The target was the TetR-like C-terminal domain-containing protein from Eubacterium ventriosum: MENIRTLSYAYINFYIEHPTYYSFMYRNTYIKIEFTMEKKEENYPPYNVFREQYGRLAEEIGISFEESLTRLTRLWALLHGLTAFLISDNVQWNNEWQLCLEKEFN

The starting design was an 81-residue minibinder: MTKEEIKAKVKELKAKLYAAFAIEDPEEKLKESKKALKELRKFFEENIDEELLKDKLATEKYVLIIALMEKEVEERKAANQ

Structure prediction before any mutation:
């Protein structure tokens, strides 16, 4: 779980530093994301990094790959939603955005 | 640069990155990996080519991998205190 926290912060911080890369996720057809625990070489490479860690987590704590995929999908949606807010000029943050993620790591 | 030359340079820069990933010493691995990634990213910033967009976005995985290396190095330092 600590690795997933580390990856989550690095992922969001990358887009904070490079906001134009985030818009490419919505404006092009070259990036494919398939929500699966199966390794797919054509999947978006950062997704595959997260998928590998959730696969390890499933083995470590004894949850099914179905449950692990559900958790990965929830986290992925949260990461992208937070990123969209954090790079938006019309959104005001009054606290640390990291707090929005911490429940996902317990 | 021609498209062939660009592809060859990207392959060369990725090879340096993978060689850094193979280093056994965690601190040296982290140092060399950051250096190699910086060179690769600089090349992408200097060579605006739409056909490289997929490769450019794929370098984000290397950012994530290096973040895990950095976490490991910090944990080793804490354990030695």
């Amino acid at each position: 779980m600590e690795n997933i926290r580390t990856l989550s912060y690095a992922y969001i911080n990358f887009y904070i530093e490079h906001p134009t890369y985030y818009s490419f996720m919505y404006r092009n057809t070259y990036i494919k994301i398939e929500f699966t625990m199966e390794k797919k070489e054509e999947n978006y490479p950062p997704y595959n990094v997260f998928r590998e860690q959730y696969g390890r987590l499933a083995e470590e704590i004894g949850i099914s790959f179905e449950e692990s995929l559900t958790r990965l999908t929830r986290l992925w949606a949260l990461l992208h939603g937070l990123t969209a807010f954090l790079i938006s000029d019309n959104v005001q943050w009054n606290n640390e955005w990291q707090l929005c993620l911490e429940k996902e790591f317990n | 640069m021609t498209k062939e030359e660009i592809k060859a340079k990207v392959k060369e820069l990725k090879a340096k990155l993978y060689a850094a990933f193979a280093i056994e010493d965690p601190e040296e691995k982290l140092k060399e990996s950051k250096k190699a990634l910086k060179e690769l990213r600089k090349f992408f910033e200097e060579n605006i080519d739409e056909e490289l967009l997929k490769d450019k976005l794929a370098t984000e995985k290397y950012v994530l991998i290096i973040a895990l290396m950095e976490k490991e190095v910090e944990e080793r330092k804490a354990a030695n205190q």

The site was a mostly helical surface of the target, met chiefly by the binder's third helix. Binder L64 sat in a hydrophobic pocket formed by target L7, A10, Y11, P46, V49 and F50. To one side, binder L68 and K71 lay along the target's N-terminal helix. To the other, binder E60 hydrogen-bonded to target Y15 and Y44, and binder L53, K56 and L57 covered a patch around target Y21 and F24. Binder A58 and K61 rested by target P45, while R41 reached over from the binder's second helix to target H18. All structures and changes in binding described here came from computation, and none was measured. Each candidate was compared with the baseline, the best design up to that point, which at first was the starting design.

The first candidate, E60Y/L68I, was predicted to be deleterious. In the baseline, binder E60 lay against target F14 and Y15 and hydrogen-bonded to Y15 and Y44, while binder L68 touched target N3, T6 and L7. The variant could not be placed reliably, so its contacts were unknown. A bulky phenol may be a poor substitute for a carboxylate between tyrosine hydroxyls, but this pair could not show how much each swap mattered.

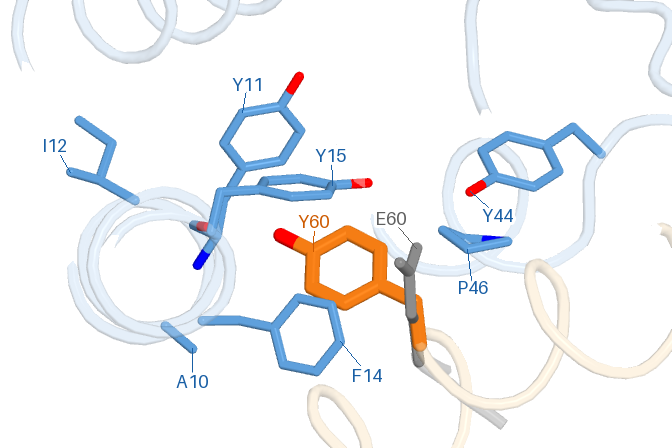
Binder E60Y near target F14, Y15 and Y44, with the old side chain in gray, the new one in orange and the target's residues in blue. The close-ups each come from a single predicted structure, whose polar contacts are dashed; the text goes by what most predictions agree on, which may be fewer bonds.

L68I on its own gave a far poorer predicted binder. The leucine had fitted against target N3, T6 and L7, and no dependable bound arrangement emerged for the isoleucine. The two are isomers, but isoleucine branches next to the backbone, which changes its reach and suits a helix less well. Shape was therefore a likelier cause than hydrophobicity.

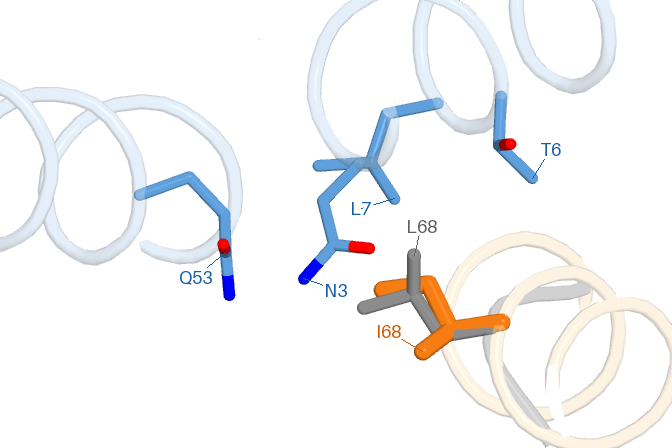
Binder L68I, laid onto the baseline's pose, beside target N3, T6, L7 and Q53.

With L68V, the design was expected to be a weaker binder. Its position on the target was also uncertain. Valine shares isoleucine's early branch and is shorter, so it may have failed to span the gap to the target's N-terminal helix, though nothing in the contacts explained why the penalty was milder than for isoleucine.

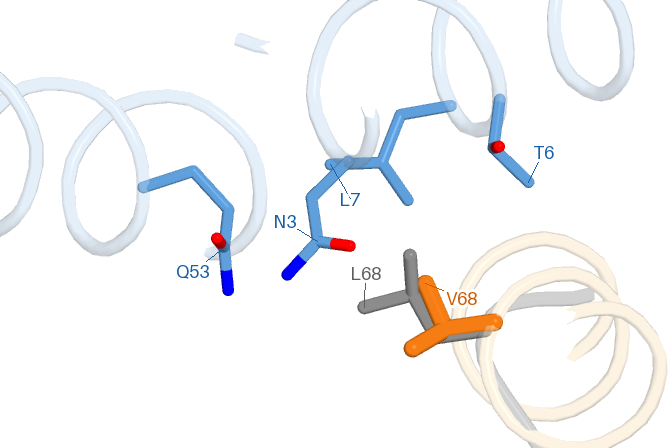
Binder L68V, superimposed on the baseline's pose, with target N3, T6 and L7.

K61R, in the binder's third helix, was predicted to be neutral and was not kept. Arginine lay against target P45 and P46 just as lysine had. Both residues carry a positive charge at the end of an aliphatic stem, and either stem could plausibly cover the proline rings.

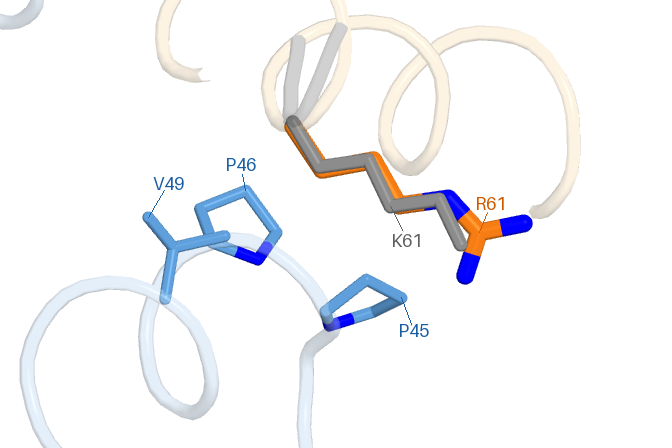
Binder K61R next to target P45, P46 and V49.

Shortening an acidic side chain at the start of the third helix, E50D, produced a poorer predicted binder. Binder E50 had only grazed target Y30, and the aspartate variant had no trustworthy placement. So marginal a contact did not explain the result, although aspartate's lower helix propensity might have contributed.

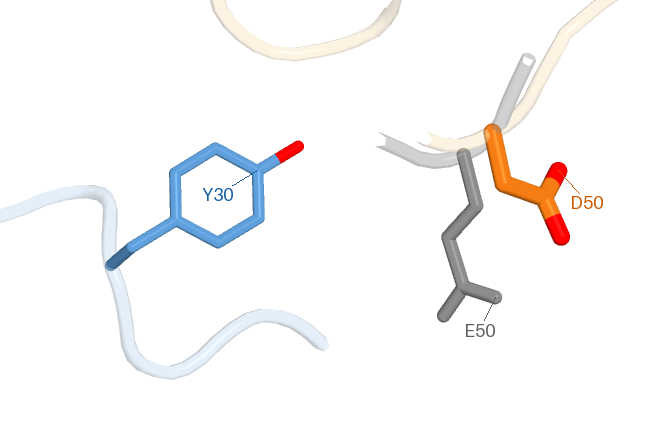
Binder E50D and target Y30.

The swap L64M was predicted to be deleterious. Binder L64 had occupied the pocket lined by target L7, A10, Y11, P46, V49 and F50, and with methionine the modelled complex was too uncertain to interpret. Methionine is also hydrophobic, but it is unbranched and more flexible, which suggested that the pocket preferred leucine's compact shape.

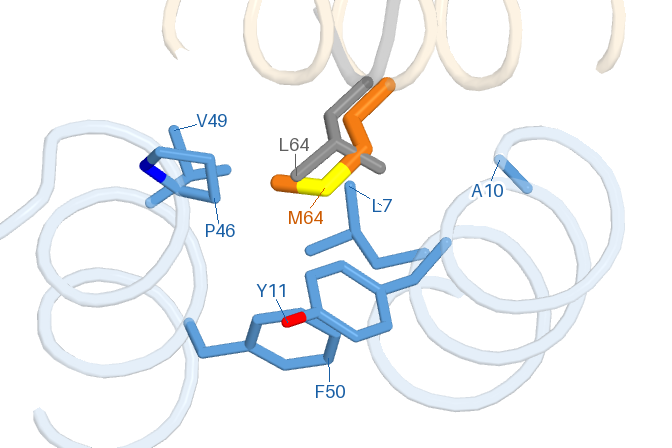
Binder L64M among target L7, A10, Y11, P46, V49 and F50.

The K56A/L68I candidate was expected to bind about as well as the baseline, which stayed unchanged. Binder A56 still touched target Y21, and binder I68 met target N3, T6 and L7, as leucine had. Because L68I alone had fared so badly, K56A appeared to compensate, perhaps by removing a charge beside an aromatic patch or by steadying the helix. Isoleucine could thus be accommodated at binder position 68, depending on the rest of the sequence.

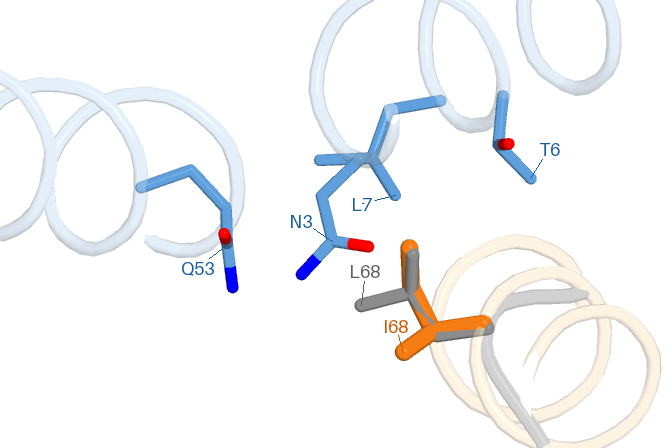
Binder L68I, from K56A/L68I, beside target N3, T6, L7 and Q53.

E60H/L68V was a poorer predicted binder. No reliable complex was available to show the new contacts. Histidine is mostly uncharged and may not have reproduced the hydrogen bonds from binder E60 to target Y15 and Y44. However, L68V had been unfavorable by itself, so the histidine's own effect remained unresolved.

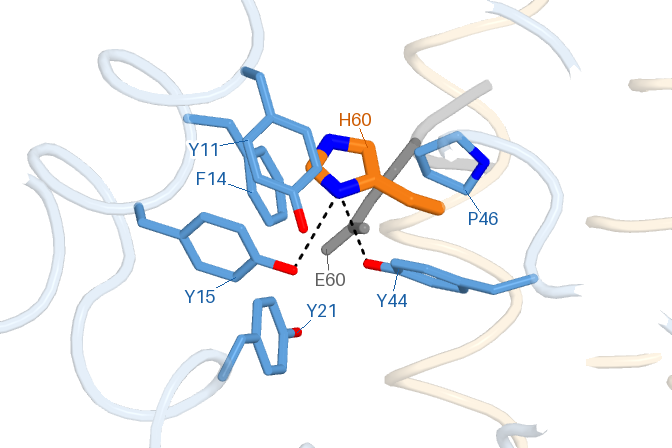
Binder E60H, from E60H/L68V, with target F14, Y15, Y21 and Y44.

L68A was predicted to be deleterious. The variant's binding mode was unclear, but a methyl group would hardly cover the surface of target N3, T6 and L7 that leucine had reached. Since alanine favors helices, this result suggested that binder position 68 contributed through side-chain contact and that helix propensity alone was not enough.

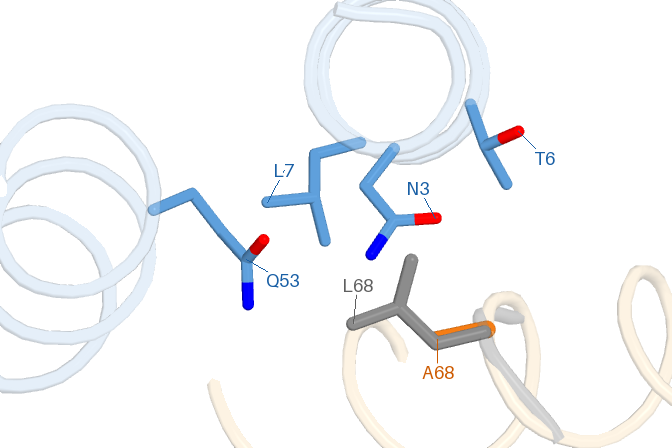
Binder L68A, overlaid on the baseline's pose, near target N3, T6 and L7.

K56M, in the third helix, was predicted to be beneficial and became the baseline. Lysine had touched target Y21, whereas methionine reached both Y21 and F24. Binder I48, in the loop before that helix, also gained a contact with target F24. A flexible, uncharged thioether sits well against aromatic rings. Together with the apparent compensation by K56A, this suggested that the patch preferred a nonpolar neighbor to lysine.

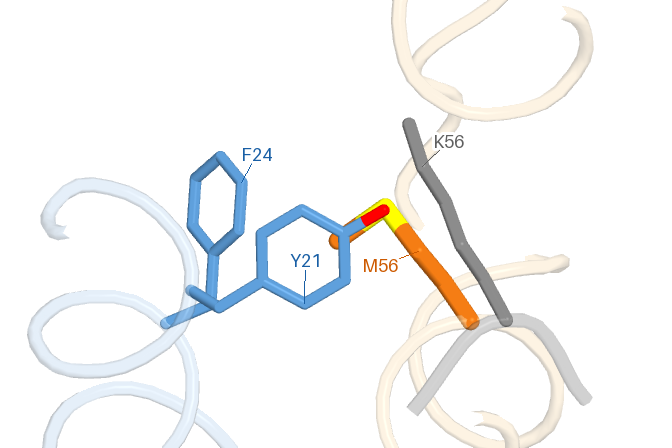
Binder K56M beside target Y21 and F24.

On that background, L57A gave a better predicted binder and was carried forward. Binder L57 had been lying against target F24, M25 and I31, while the alanine met target Y44 and P45. Elsewhere, binder L53 picked up target M25 and Y30, and binder R41 gained packing against target H18. Binder A58 lost its packing with target P45, as did binder E60 with target F14. These scattered changes suggested that the smaller side chain let the helix settle differently, so a large hydrophobic residue can make contacts and still hinder the overall fit.

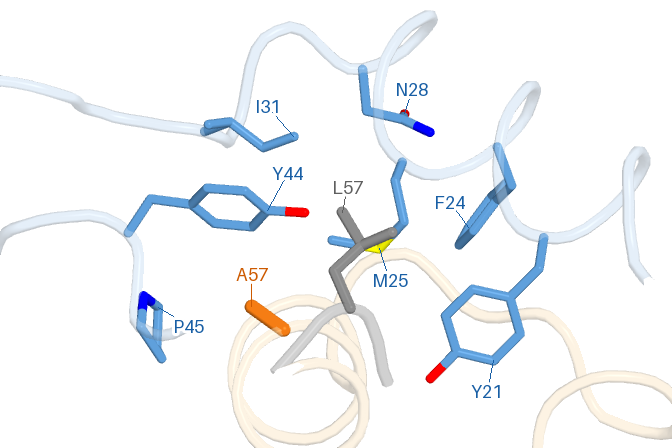
Binder L57A with target F24, M25, I31, Y44 and P45.

Adding L68W to the K56M/L57A baseline was expected to make a weaker binder. Tryptophan kept the contact with target N3 and reached Q53, but gave up T6 and L7. The indole was probably too large to lie where leucine had, and it exchanged a partly hydrophobic seat for more polar neighbors.

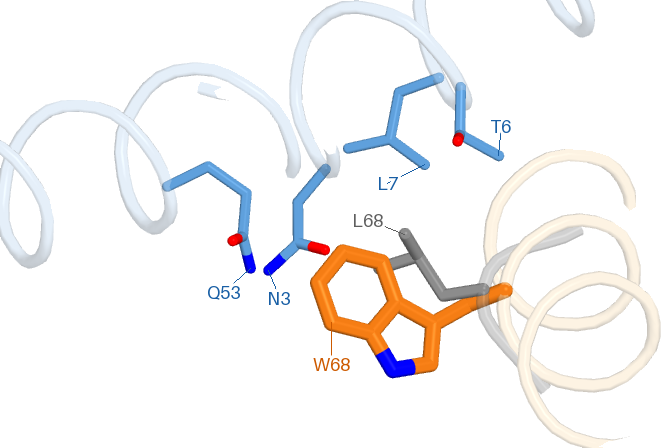
Binder L68W near target N3, T6, L7 and Q53.

E45N/A57W was predicted to be strongly deleterious. Binder E45, in the second helix, had hydrogen-bonded to target H18, whereas asparagine only brushed target Y21. Binder W57 kept target P45 and reached M25, Y30 and I31, but lacked alanine's contact with Y44. Binder E50 gained a hydrogen bond to target Y30, and binder E60 regained target F14, while binder R41, L53 and M56 lost target Y21, N28 and M25, respectively. The missing histidine bond, renewed bulk at binder position 57, or both could have been responsible.

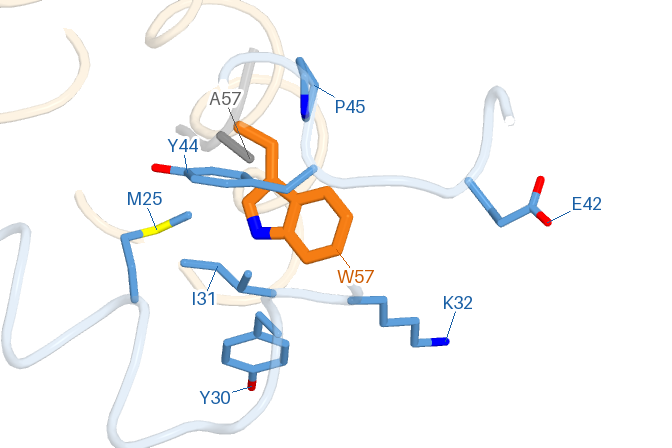
Binder A57W, from E45N/A57W, among target M25, Y30, I31, Y44 and P45.

The single swap E45K made a far poorer predicted binder. The hydrogen bond to target H18 disappeared, lysine found no lasting partner on the target, and binder R41 lost its contact with target Y21. A carboxylate can accept a hydrogen bond from histidine, which a charged lysine cannot, and the new positive charge may also have disturbed binder R41 one turn away. This result showed that binder position 45 mattered to the prediction in its own right.

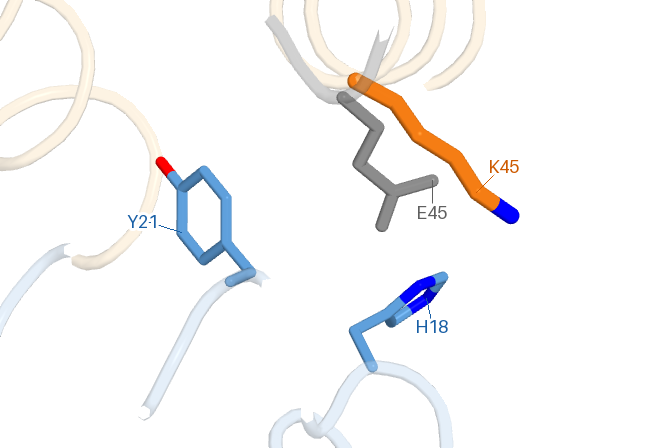
Binder E45K beside target H18 and Y21.

R41V, also in the second helix, was expected to give a stronger binder, and it joined K56M/L57A in the baseline. Arginine had lain against target F14, H18 and Y21 and hydrogen-bonded to H18. Valine touched the same residues without that bond. This ring-lined spot seemed to favor a compact nonpolar group, which has less flexibility to lose and no charge to pull out of water. The arginine's hydrogen bond was evidently dispensable.

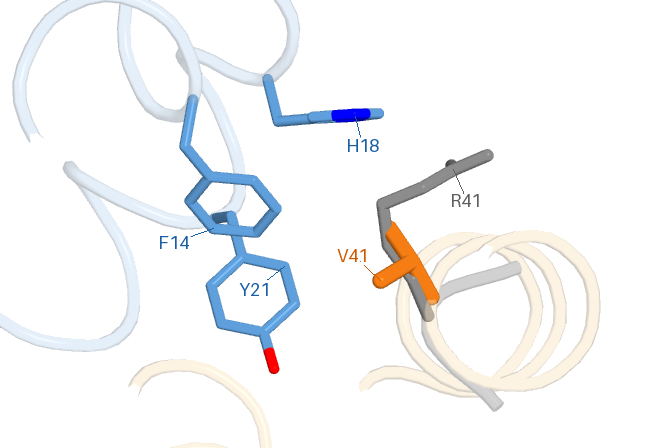
Binder R41V with target F14, H18 and Y21.

F44K/V63L was expected to be a much weaker binder. Binder F44, in the second helix, had rested against target Y21, which lysine scarcely reached. Binder L63, in the third helix, touched target F14 as valine had. Binder V41, L53 and E60 also lost target Y21, M25 and P46, respectively. Replacing an aromatic ring with a charge beside target Y21 was a plausible cause, but neither swap was tried alone, and crowding by the leucine could not be excluded.

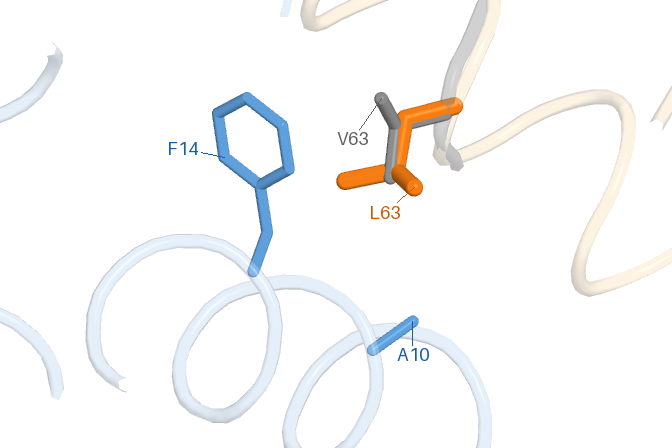
Binder V63L, from F44K/V63L, next to target A10 and F14.

E60N was predicted to be deleterious. Asparagine kept the hydrogen bonds to target Y15 and Y44 and added one to Y21. However, glutamate had also fitted closely against target Y15, Y21, Y44 and P46, and of that packing only the contact with Y21 survived. Glutamate's length and charge probably suited the tyrosine cluster better, since a short neutral amide covers less surface and is generally a weaker acceptor.

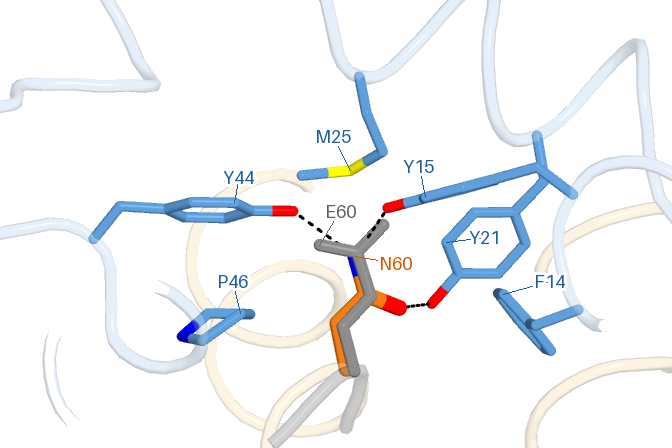
Binder E60N among target Y15, Y21, Y44 and P46.

The third-helix pair A58E/I65L was predicted to be beneficial and was adopted. Binder E58, like the alanine before it, only skimmed target P45. Binder I65 had made no consistent contact with the target, whereas L65 reached target V49 at the rim of the hydrophobic pocket. That added contact offered one explanation, but the glutamate might have contributed through its charge, and the two swaps were never separated.

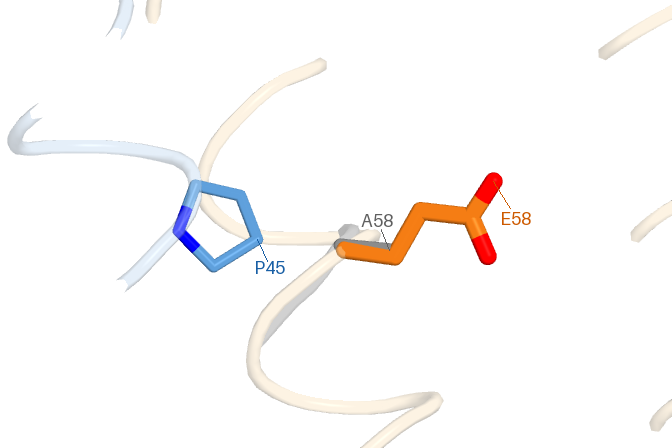
Binder A58E, from A58E/I65L, beside target P45.

The best design overall carried R41V/K56M/L57A/A58E/I65L and was a far better predicted binder than the starting design, with a confidently modelled interface. Its sequence was: MTKEEIKAKVKELKAKLYAAFAIEDPEEKLKESKKALKELVKFFEENIDEELLKDMAETEKYVLLIALMEKEVEERKAANQ

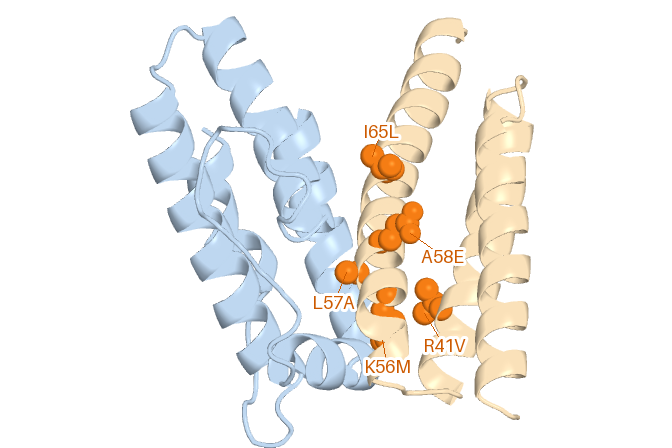
The whole final complex, with the target in pale blue, the binder in pale orange and the side chains that differ from the start as orange spheres.

Taken together, the predictions favored a third helix anchored by leucines and a glutamate. Binder L64 filled the pocket around target L7, Y11 and F50, where methionine did less well. Binder L68 covered target N3, T6 and L7, and alanine, valine, isoleucine and tryptophan were each unfavorable as single swaps, with isoleucine tolerated only alongside K56A. Binder E60 supplied both hydrogen bonds and packing at target Y15 and Y44, and no candidate that replaced it matched its baseline. Nearby, the preference was for methionine at binder position 56, against target Y21, F24 and M25, and for a small alanine at binder position 57, against target Y44 and P45. Binder E58 and L65 were supported only as a pair.

On the second helix, the predictions favored a compact nonpolar residue at binder position 41 and a glutamate at position 45 to hydrogen-bond with target H18. Binder F44 also appeared worth keeping against target Y21, although that evidence came from a double swap. The changes they argued against were positive charge facing the target's H18, Y21 and F24 region, bulk at binder position 57, shortening of binder E50 or E60, and seemingly conservative replacements of binder L64 or L68.